Biochemist: An arginine sits near the end of a helix in our target, GhoS, the endoribonuclease antitoxin of a type V toxin-antitoxin system. The binder is a nanobody, and both chains are numbered sequentially.

The target sequence is: MARYTVRIELHSATWDHYKKLYEHMARAGYTDILTSGEGVKYKMPPGEYNIETSQTRDQVLESAKSCAGKVVSKYAVLVTESAGRSWDGLDRV

The starting binder is: QVQLVESGGGLVQAGGSLRLSCTASGRTISNYNVAWFRQAPGKEREFLATVLAEYDRTYYMDSVKGRFTISRDKGKNTVYLQMDSLKPEDTAVYYCTALNPLNPDDDYWGQGTQVTVSS

The predicted pose of the binder on its target:
Amino acid sequence: MARYTVRIELHSATWDHYKKLYEHMARAGYTDILTSGEGVKYKMPPGEYNIETSQTRDQVLESAKSCAGKVVSKYAVLVTESAGRSWDGLDRV
Amino acid sequence: QVQLVESGGGLVQAGGSLRLSCTASGRTISNYNVAWFRQAPGKEREFLATVLAEYDRTYYMDSVKGRFTISRDKGKNTVYLQMDSLKPEDTAVYYCTALNPLNPDDDYWGQGTQVTVSS
Repeated sequence: MARYTVRIELHSATWDHYKKLYEHMARAGYTDILTSGEGVKYKMPPGEYNIETSQTRDQVLESAKSCAGKVVSKYAVLVTESAGRSWDGLDRV
Repeated sequence: QVQLVESGGGLVQAGGSLRLSCTASGRTISNYNVAWFRQAPGKEREFLATVLAEYDRTYYMDSVKGRFTISRDKGKNTVYLQMDSLKPEDTAVYYCTALNPLNPDDDYWGQGTQVTVSS
């Protein structure tokens, strides 16, 4: 099991496109939620997603590209295997 | 290939309950992420909930959290959506989907089942 942070930028996109992206990502097993060490849940910034999976980094990249491509024709995807995340200013869920 | 058939829809009074079934044939879907969507007349299709292949983890949209429960029966190759405390706003055609997380082209949709909630 590895933890990945996935950032997706949709080009020439509206807020409604990011809402549709979320639906495709959720179905593919991603969340937009970070959980602190105390168990408090926070919403990730728009276009950022979390997954804990046995898939490889390249498999996660292909999965995320498939999701983005269902929403818009031009996008960028970055997949990082996460050793940890730190944050400030995120809304509690 | 995989064929998905939804069932269990029908007419129910507000406050009532229904259990939808999504049964697969052709291949087991135990390794698929299975999701429920719905589409009301004149509205866009709405994602509701998913059960993941990995450890059967579940996720729910806020609109249905606490009222709807998704579950999997691997022995019957079936995923259920238990819908409680139904409201007229839940009236829609409900679709189940199956996505192979290891192959994004391996993505199936059912034909849908009608749910009508009367006031």

Structural biologist: That arginine is the target's R27, and the binder's F37, T97, L99 and D107 gather around it. All structures and outcomes here are computed predictions, so real binding may differ. Each candidate is compared with the template, the best design so far.

Biochemist: Does P101→R, in CDR3, make the binder stickier?

Structural biologist: No, it is predicted to be about equally sticky. The backbone hydrogen bond to target Q55 survives, and arginine adds one to target S54. Perhaps that bond gains little over bonding to water. The template keeps proline.

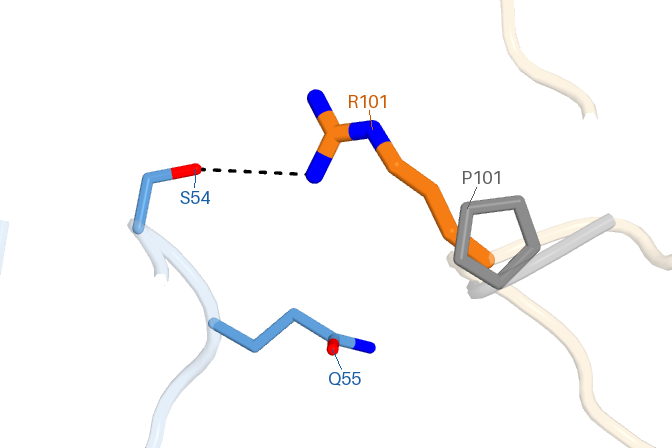
P101→R beside target S54 and Q55, with the old side chain gray, the new one orange and target residues blue. Throughout, dashed lines are the polar contacts of just the one model drawn; the description keeps to bonds found in a majority of the models.

Biochemist: Is the T50→E version, altered in CDR2, a better binder?

Structural biologist: No, it is predicted to be far poorer. Threonine only grazes target A26 and R27, and with glutamate no reliable complex emerges. A charge pressed against the helix end may be costly, even with an arginine nearby.

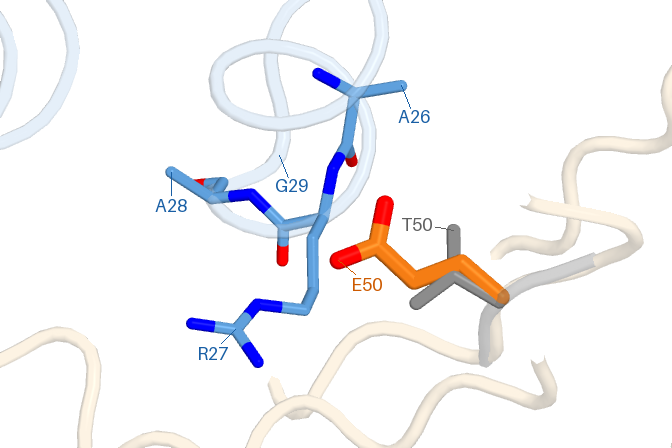
T50→E laid onto the template's pose, near target A26, R27, A28 and G29.

Biochemist: How does N33→Y, in CDR1, look for binding?

Structural biologist: Very poor; predicted binding deteriorates sharply. The small asparagine amide hydrogen-bonds to the backbone of target R27 and A28. Tyrosine leaves the docking uncertain, probably because its ring needs more room and cannot reproduce those bonds.

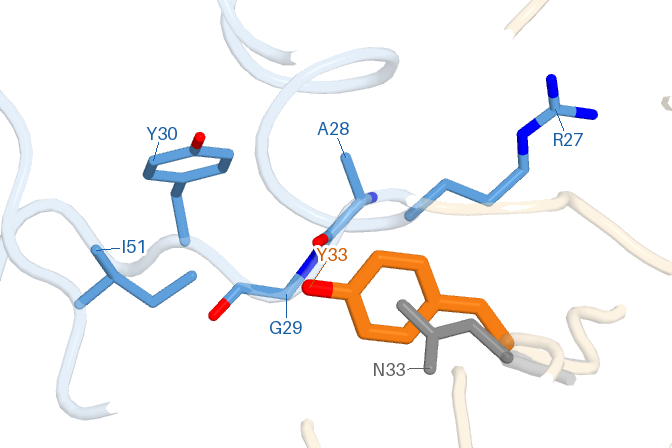
N33→Y superimposed on the template's pose, near target R27, A28 and G29.

Biochemist: Do T50→L and D107→S together make it stickier?

Structural biologist: No, the expected stickiness is about the same, so neither is kept. Leucine lightly brushes target A26, R27 and G29, suggesting that glutamate's trouble there is charge more than size. In CDR3, serine replaces salt bridges to target R27 and K70 with a hydrogen bond to R27. Binder R45 gains a salt bridge to target E23, while binder L52 and M61 lose their packing. These changes may cancel.

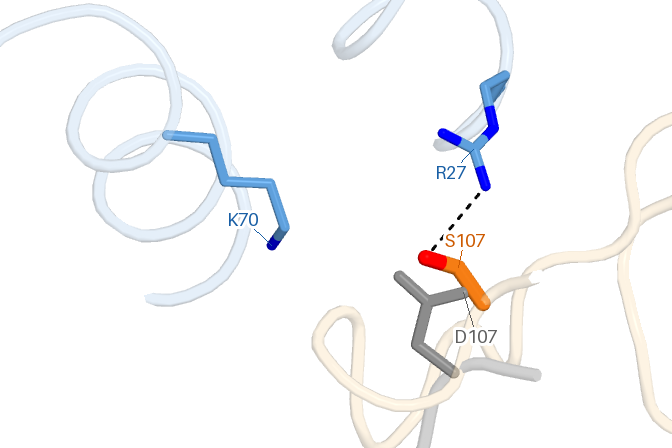
D107→S with target R27 and K70.

Biochemist: Is the candidate with N33→F and Y59→I a better binder?

Structural biologist: No, much poorer in the prediction, with no trustworthy placement. Binder Y59, in CDR2, has no steady contact to lose in this template, whereas phenylalanine removes N33's backbone hydrogen bonds. I suspect the ring, given the tyrosine result, but the pair cannot separate them.

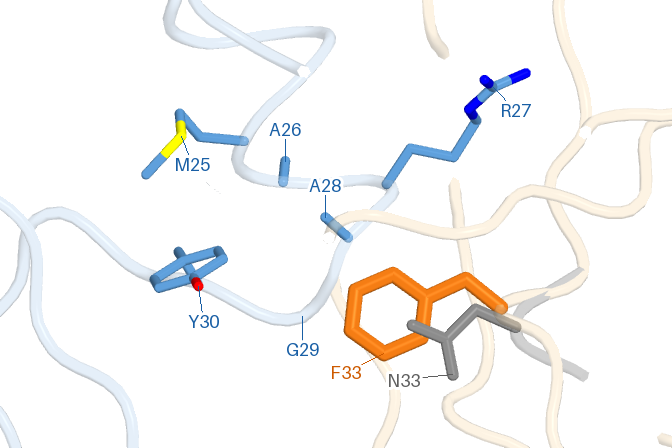
N33→F laid onto the template's pose, beside target M25 through Y30.

Biochemist: How do R57→K and T97→I look?

Structural biologist: Predicted binding falls steeply, and the pose becomes unreliable. In CDR2, R57 hydrogen-bonds to the backbone of target E52, which the shorter lysine may not reach. In CDR3, T97 hydrogen-bonds to target R27, and isoleucine has no hydroxyl to offer. Either could matter.

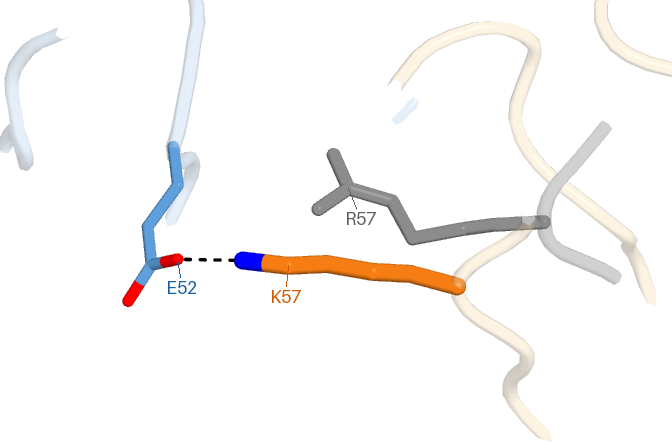
R57→K next to target E52.

Biochemist: Do T97→R and L102→Q, both in CDR3, make it stickier?

Structural biologist: No, far less sticky by prediction, without a convincing complex. Arginine replaces R27's hydrogen-bond partner with a bulky like charge, which plausibly repels it. Glutamine also replaces a leucine resting against target Q55, so the blame is unresolved.

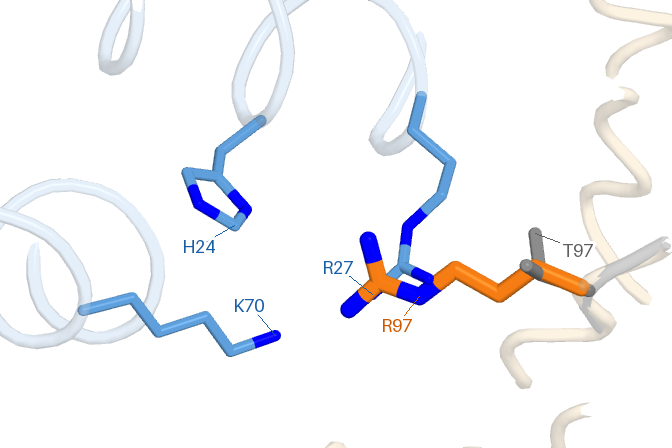
T97→R superimposed on the template's pose, with target H24, R27 and K70.

Biochemist: Is the version with L52→N and E54→L, both in CDR2, better?

Structural biologist: No, it is expected to bind far more poorly and finds no dependable pose. Binder L52 lies against target G29, while binder E54 touches target M1 and hydrogen-bonds to T53 and S54. The pair puts a polar group at a packing spot and a greasy one in a polar network, and either mismatch could hurt.

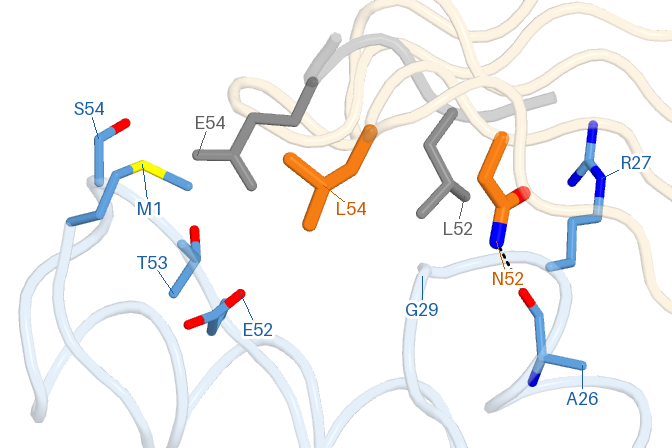
E54→L and L52→N, with target M1, G29, T53 and S54.

Biochemist: How do L52→I and P104→L look?

Structural biologist: Promising: predicted binding improves, and both enter the template. Isoleucine keeps the contact with target G29. In CDR3, proline touches only target S66, whereas leucine spreads across A28, S63 and S66. Binder D105 takes over the K70 salt bridge from D107, and P101 loses its bond to target Q55. Broader packing may explain the gain, though neither mutation is tested alone.

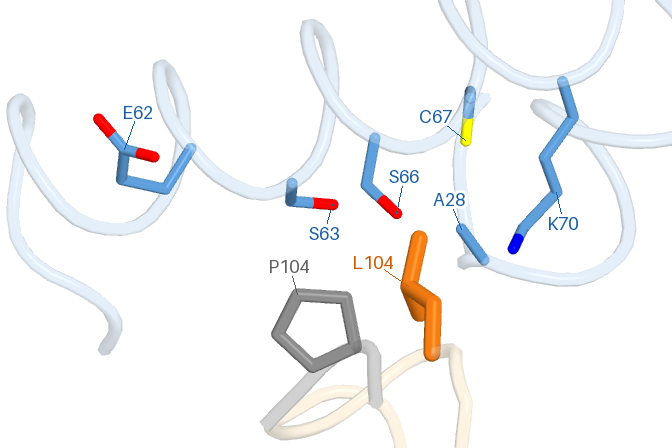
P104→L among target A28, E62, S63, S66, C67 and K70.

Biochemist: Does A53→W, in CDR2, add stickiness?

Structural biologist: No, the modelled binding is about equal. Neither residue steadily touches the target, and binder L104 loses contact with target S66. The big ring apparently has nothing to grip, so alanine stays.

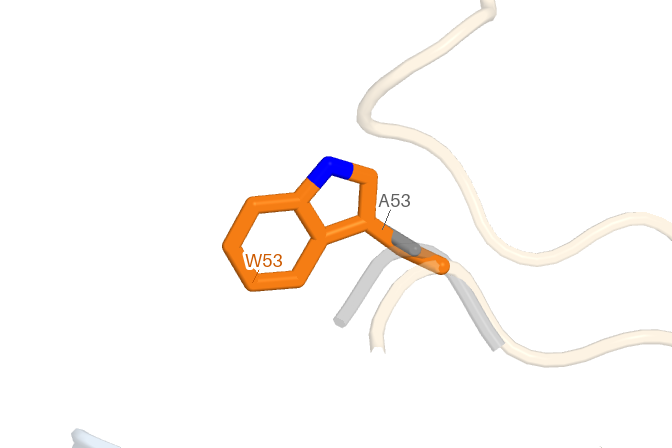
A53→W, with no target residue close enough to draw.

Biochemist: On this template, is the N33→Y version a better binder?

Structural biologist: No, again far poorer in the prediction. Asparagine here bonds to the backbone of target R27, and tyrosine leaves no credible pose. The mutations elsewhere seem not to have made room for a ring.

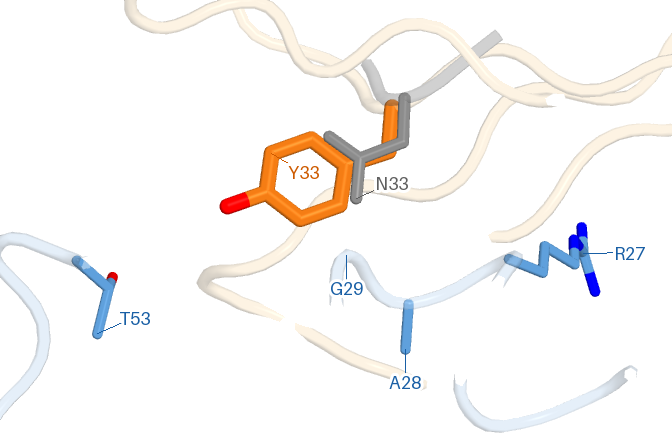
N33→Y near target R27, A28, G29 and T53.

Biochemist: How do L99→P and Y108→L, in CDR3, look?

Structural biologist: Very poor; expected binding drops greatly, and the docking is uncertain. L99 nestles against target R27 and A28, while Y108 just skims R27. Proline could distort the loop, or the lost ring could have been supporting it.

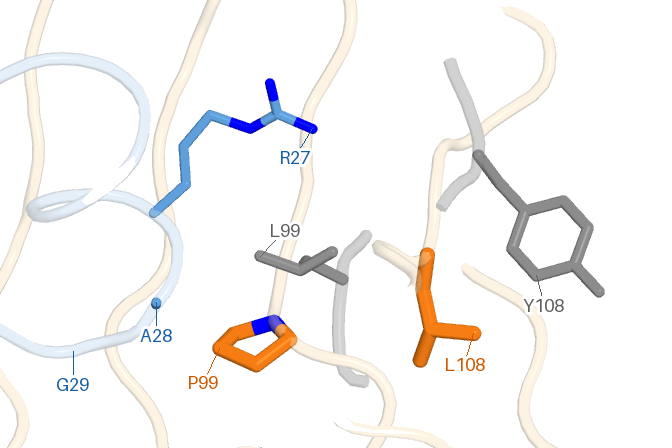
L99→P and Y108→L around target R27, A28 and G29.

Biochemist: Does A98→E, also in CDR3, make it stickier?

Structural biologist: No, it is predicted to be much less sticky, with no settled pose. Alanine hardly touches target R27, so lost contacts do not explain this. Glutamate may simply not fit at the base of the loop.

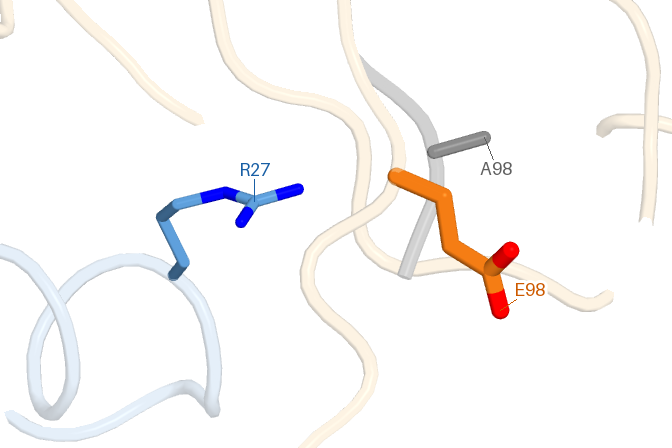
A98→E laid onto the template's pose, near target R27.

Biochemist: Is the Y59→N version a better binder?

Structural biologist: Yes, it is predicted to be better, and it becomes the template. Tyrosine by now lies against target G29, Y30 and T31, bonding to the G29 backbone. Asparagine gives that up for a hydrogen bond to target Y22. A compact amide seems to suit this spot better than a ring, despite touching less.

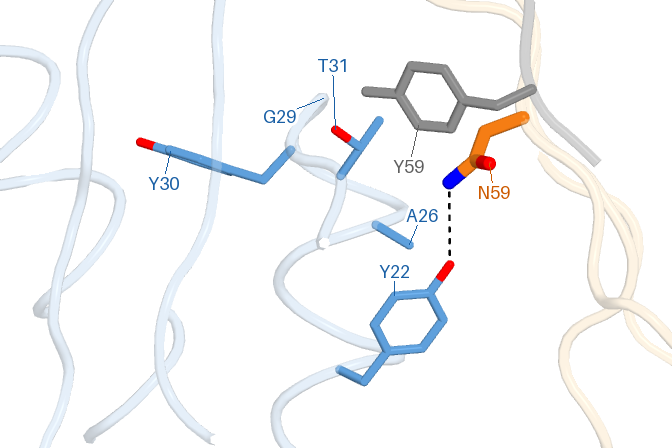
Y59→N with target Y22, A26, G29, Y30 and T31.

Biochemist: How do L104→G and D105→G look?

Structural biologist: Very poor; computed binding deteriorates heavily. Leucine's packing on target A28, S63 and S66 disappears, as does aspartate's salt bridge to K70. Binder N59 and L102 also lose their contacts. Adjacent glycines probably loosen CDR3, besides removing the side chains that held it against the target.

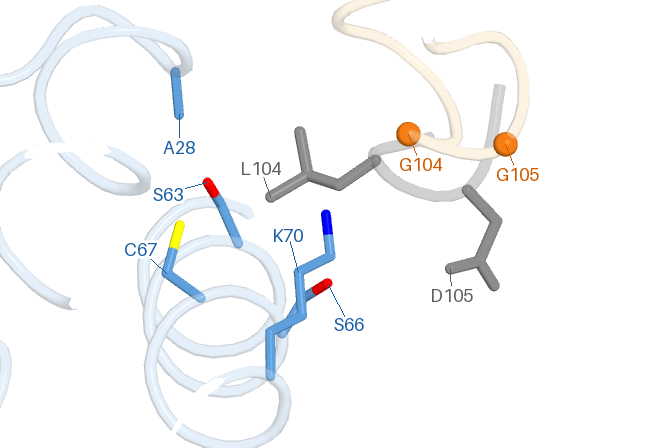
L104→G and D105→G facing target A28, S63, S66, C67 and K70.

Biochemist: Do Y55→G and N59→Y, in CDR2, make it stickier?

Structural biologist: No, less sticky in the prediction. Glycine abandons tyrosine's contact with target M1. The ring restored at 59 rests on target T31 instead of bonding to Y22, and binder F47 loses its packing on R27. That fits a preference for asparagine, though glycine may contribute.

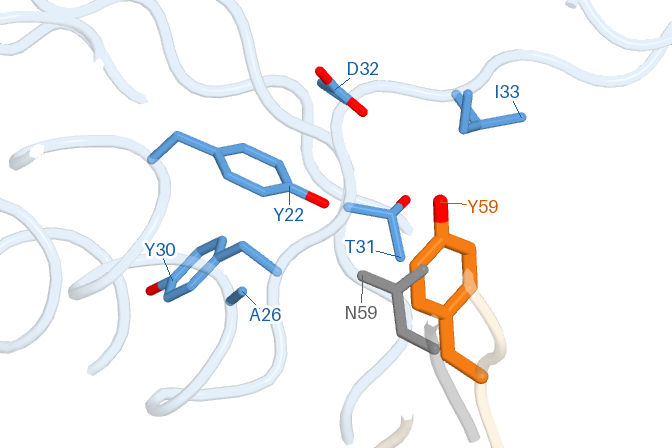
N59→Y near target Y22, A26, Y30 and T31.

Biochemist: Is the version with Y55→L, D106→E and D107→E better?

Structural biologist: Yes, it is the better predicted binder, and all three carry forward. Leucine still leans on target M1, position 106 still has no steady contact, and glutamate at 107 preserves the salt bridge to R27. Binder F47 loses contact with target Y22. The contacts do not explain the gain.

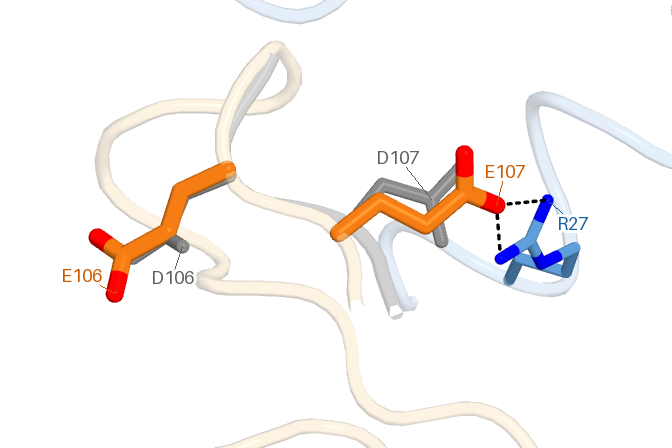
D107→E and D106→E with target R27.

Biochemist: How do S30→D, in CDR1, and L99→D look?

Structural biologist: Promising: predicted binding improves, and both join the template. Binder position 30 makes no steady contact either way. At 99, packing against target R27 becomes a salt bridge. Binder T50 now packs against R27 and bonds to its backbone, and I52 reaches target A28. Meanwhile, binder N33 loses its backbone bond, L102 leaves target Q55, and L104 leaves A28. Charge pairing is the likely benefit, though it is not isolated.

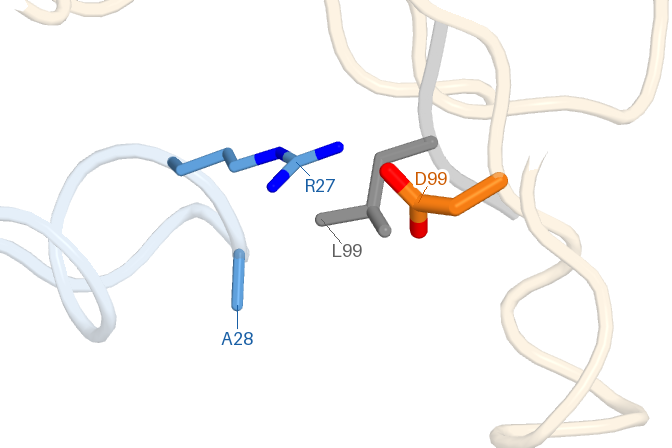
L99→D beside target R27 and A28.

Biochemist: Which design comes out best overall?

Structural biologist: That last candidate, carrying S30→D, L52→I, Y55→L, Y59→N, L99→D, P104→L, D106→E and D107→E. It is predicted to bind far better than the start, with a confidently modelled interface.

Its sequence is: QVQLVESGGGLVQAGGSLRLSCTASGRTIDNYNVAWFRQAPGKEREFLATVIAELDRTNYMDSVKGRFTISRDKGKNTVYLQMDSLKPEDTAVYYCTADNPLNLDEEYWGQGTQVTVSS

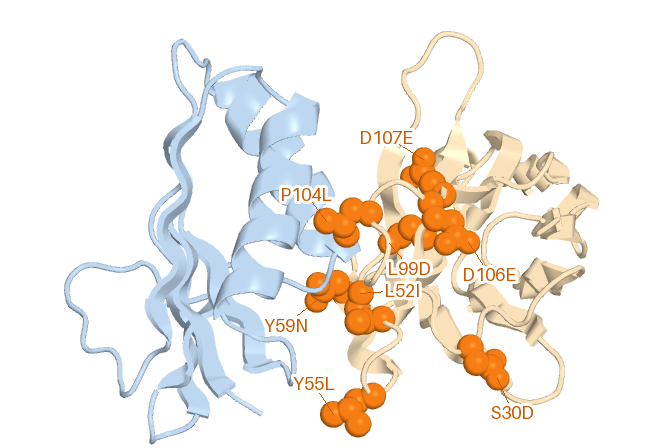
The final complex, with the target pale blue, the binder pale orange and side chains that differ from the start as orange spheres.

Biochemist: So what does this target want from a binder?

Structural biologist: The predictions favor enclosing target R27, with acids at binder 99 and 107, threonines at 50 and 97 for hydrogen bonds, and framework F37 and F47 packed against it.

Around that center, they favor aliphatic side chains: binder I52 on target A28 and G29, M61 on Y22 and E23, and L104 on the other helix, finally at E62. Polar partners complete the interface. Binder E54 bonds to target T53 and S54, R57 to the E52 backbone, and N59, in the final model, to the A26 and Y30 backbone.

They disfavor rings at binder 33 and glutamate at 50 or 98, so an acid near R27 needs the proper position. On evidence from paired mutations only, they also discourage replacing T97, putting proline at 99, reversing the polarity of 52 and 54, and stripping 104 and 105 to glycine.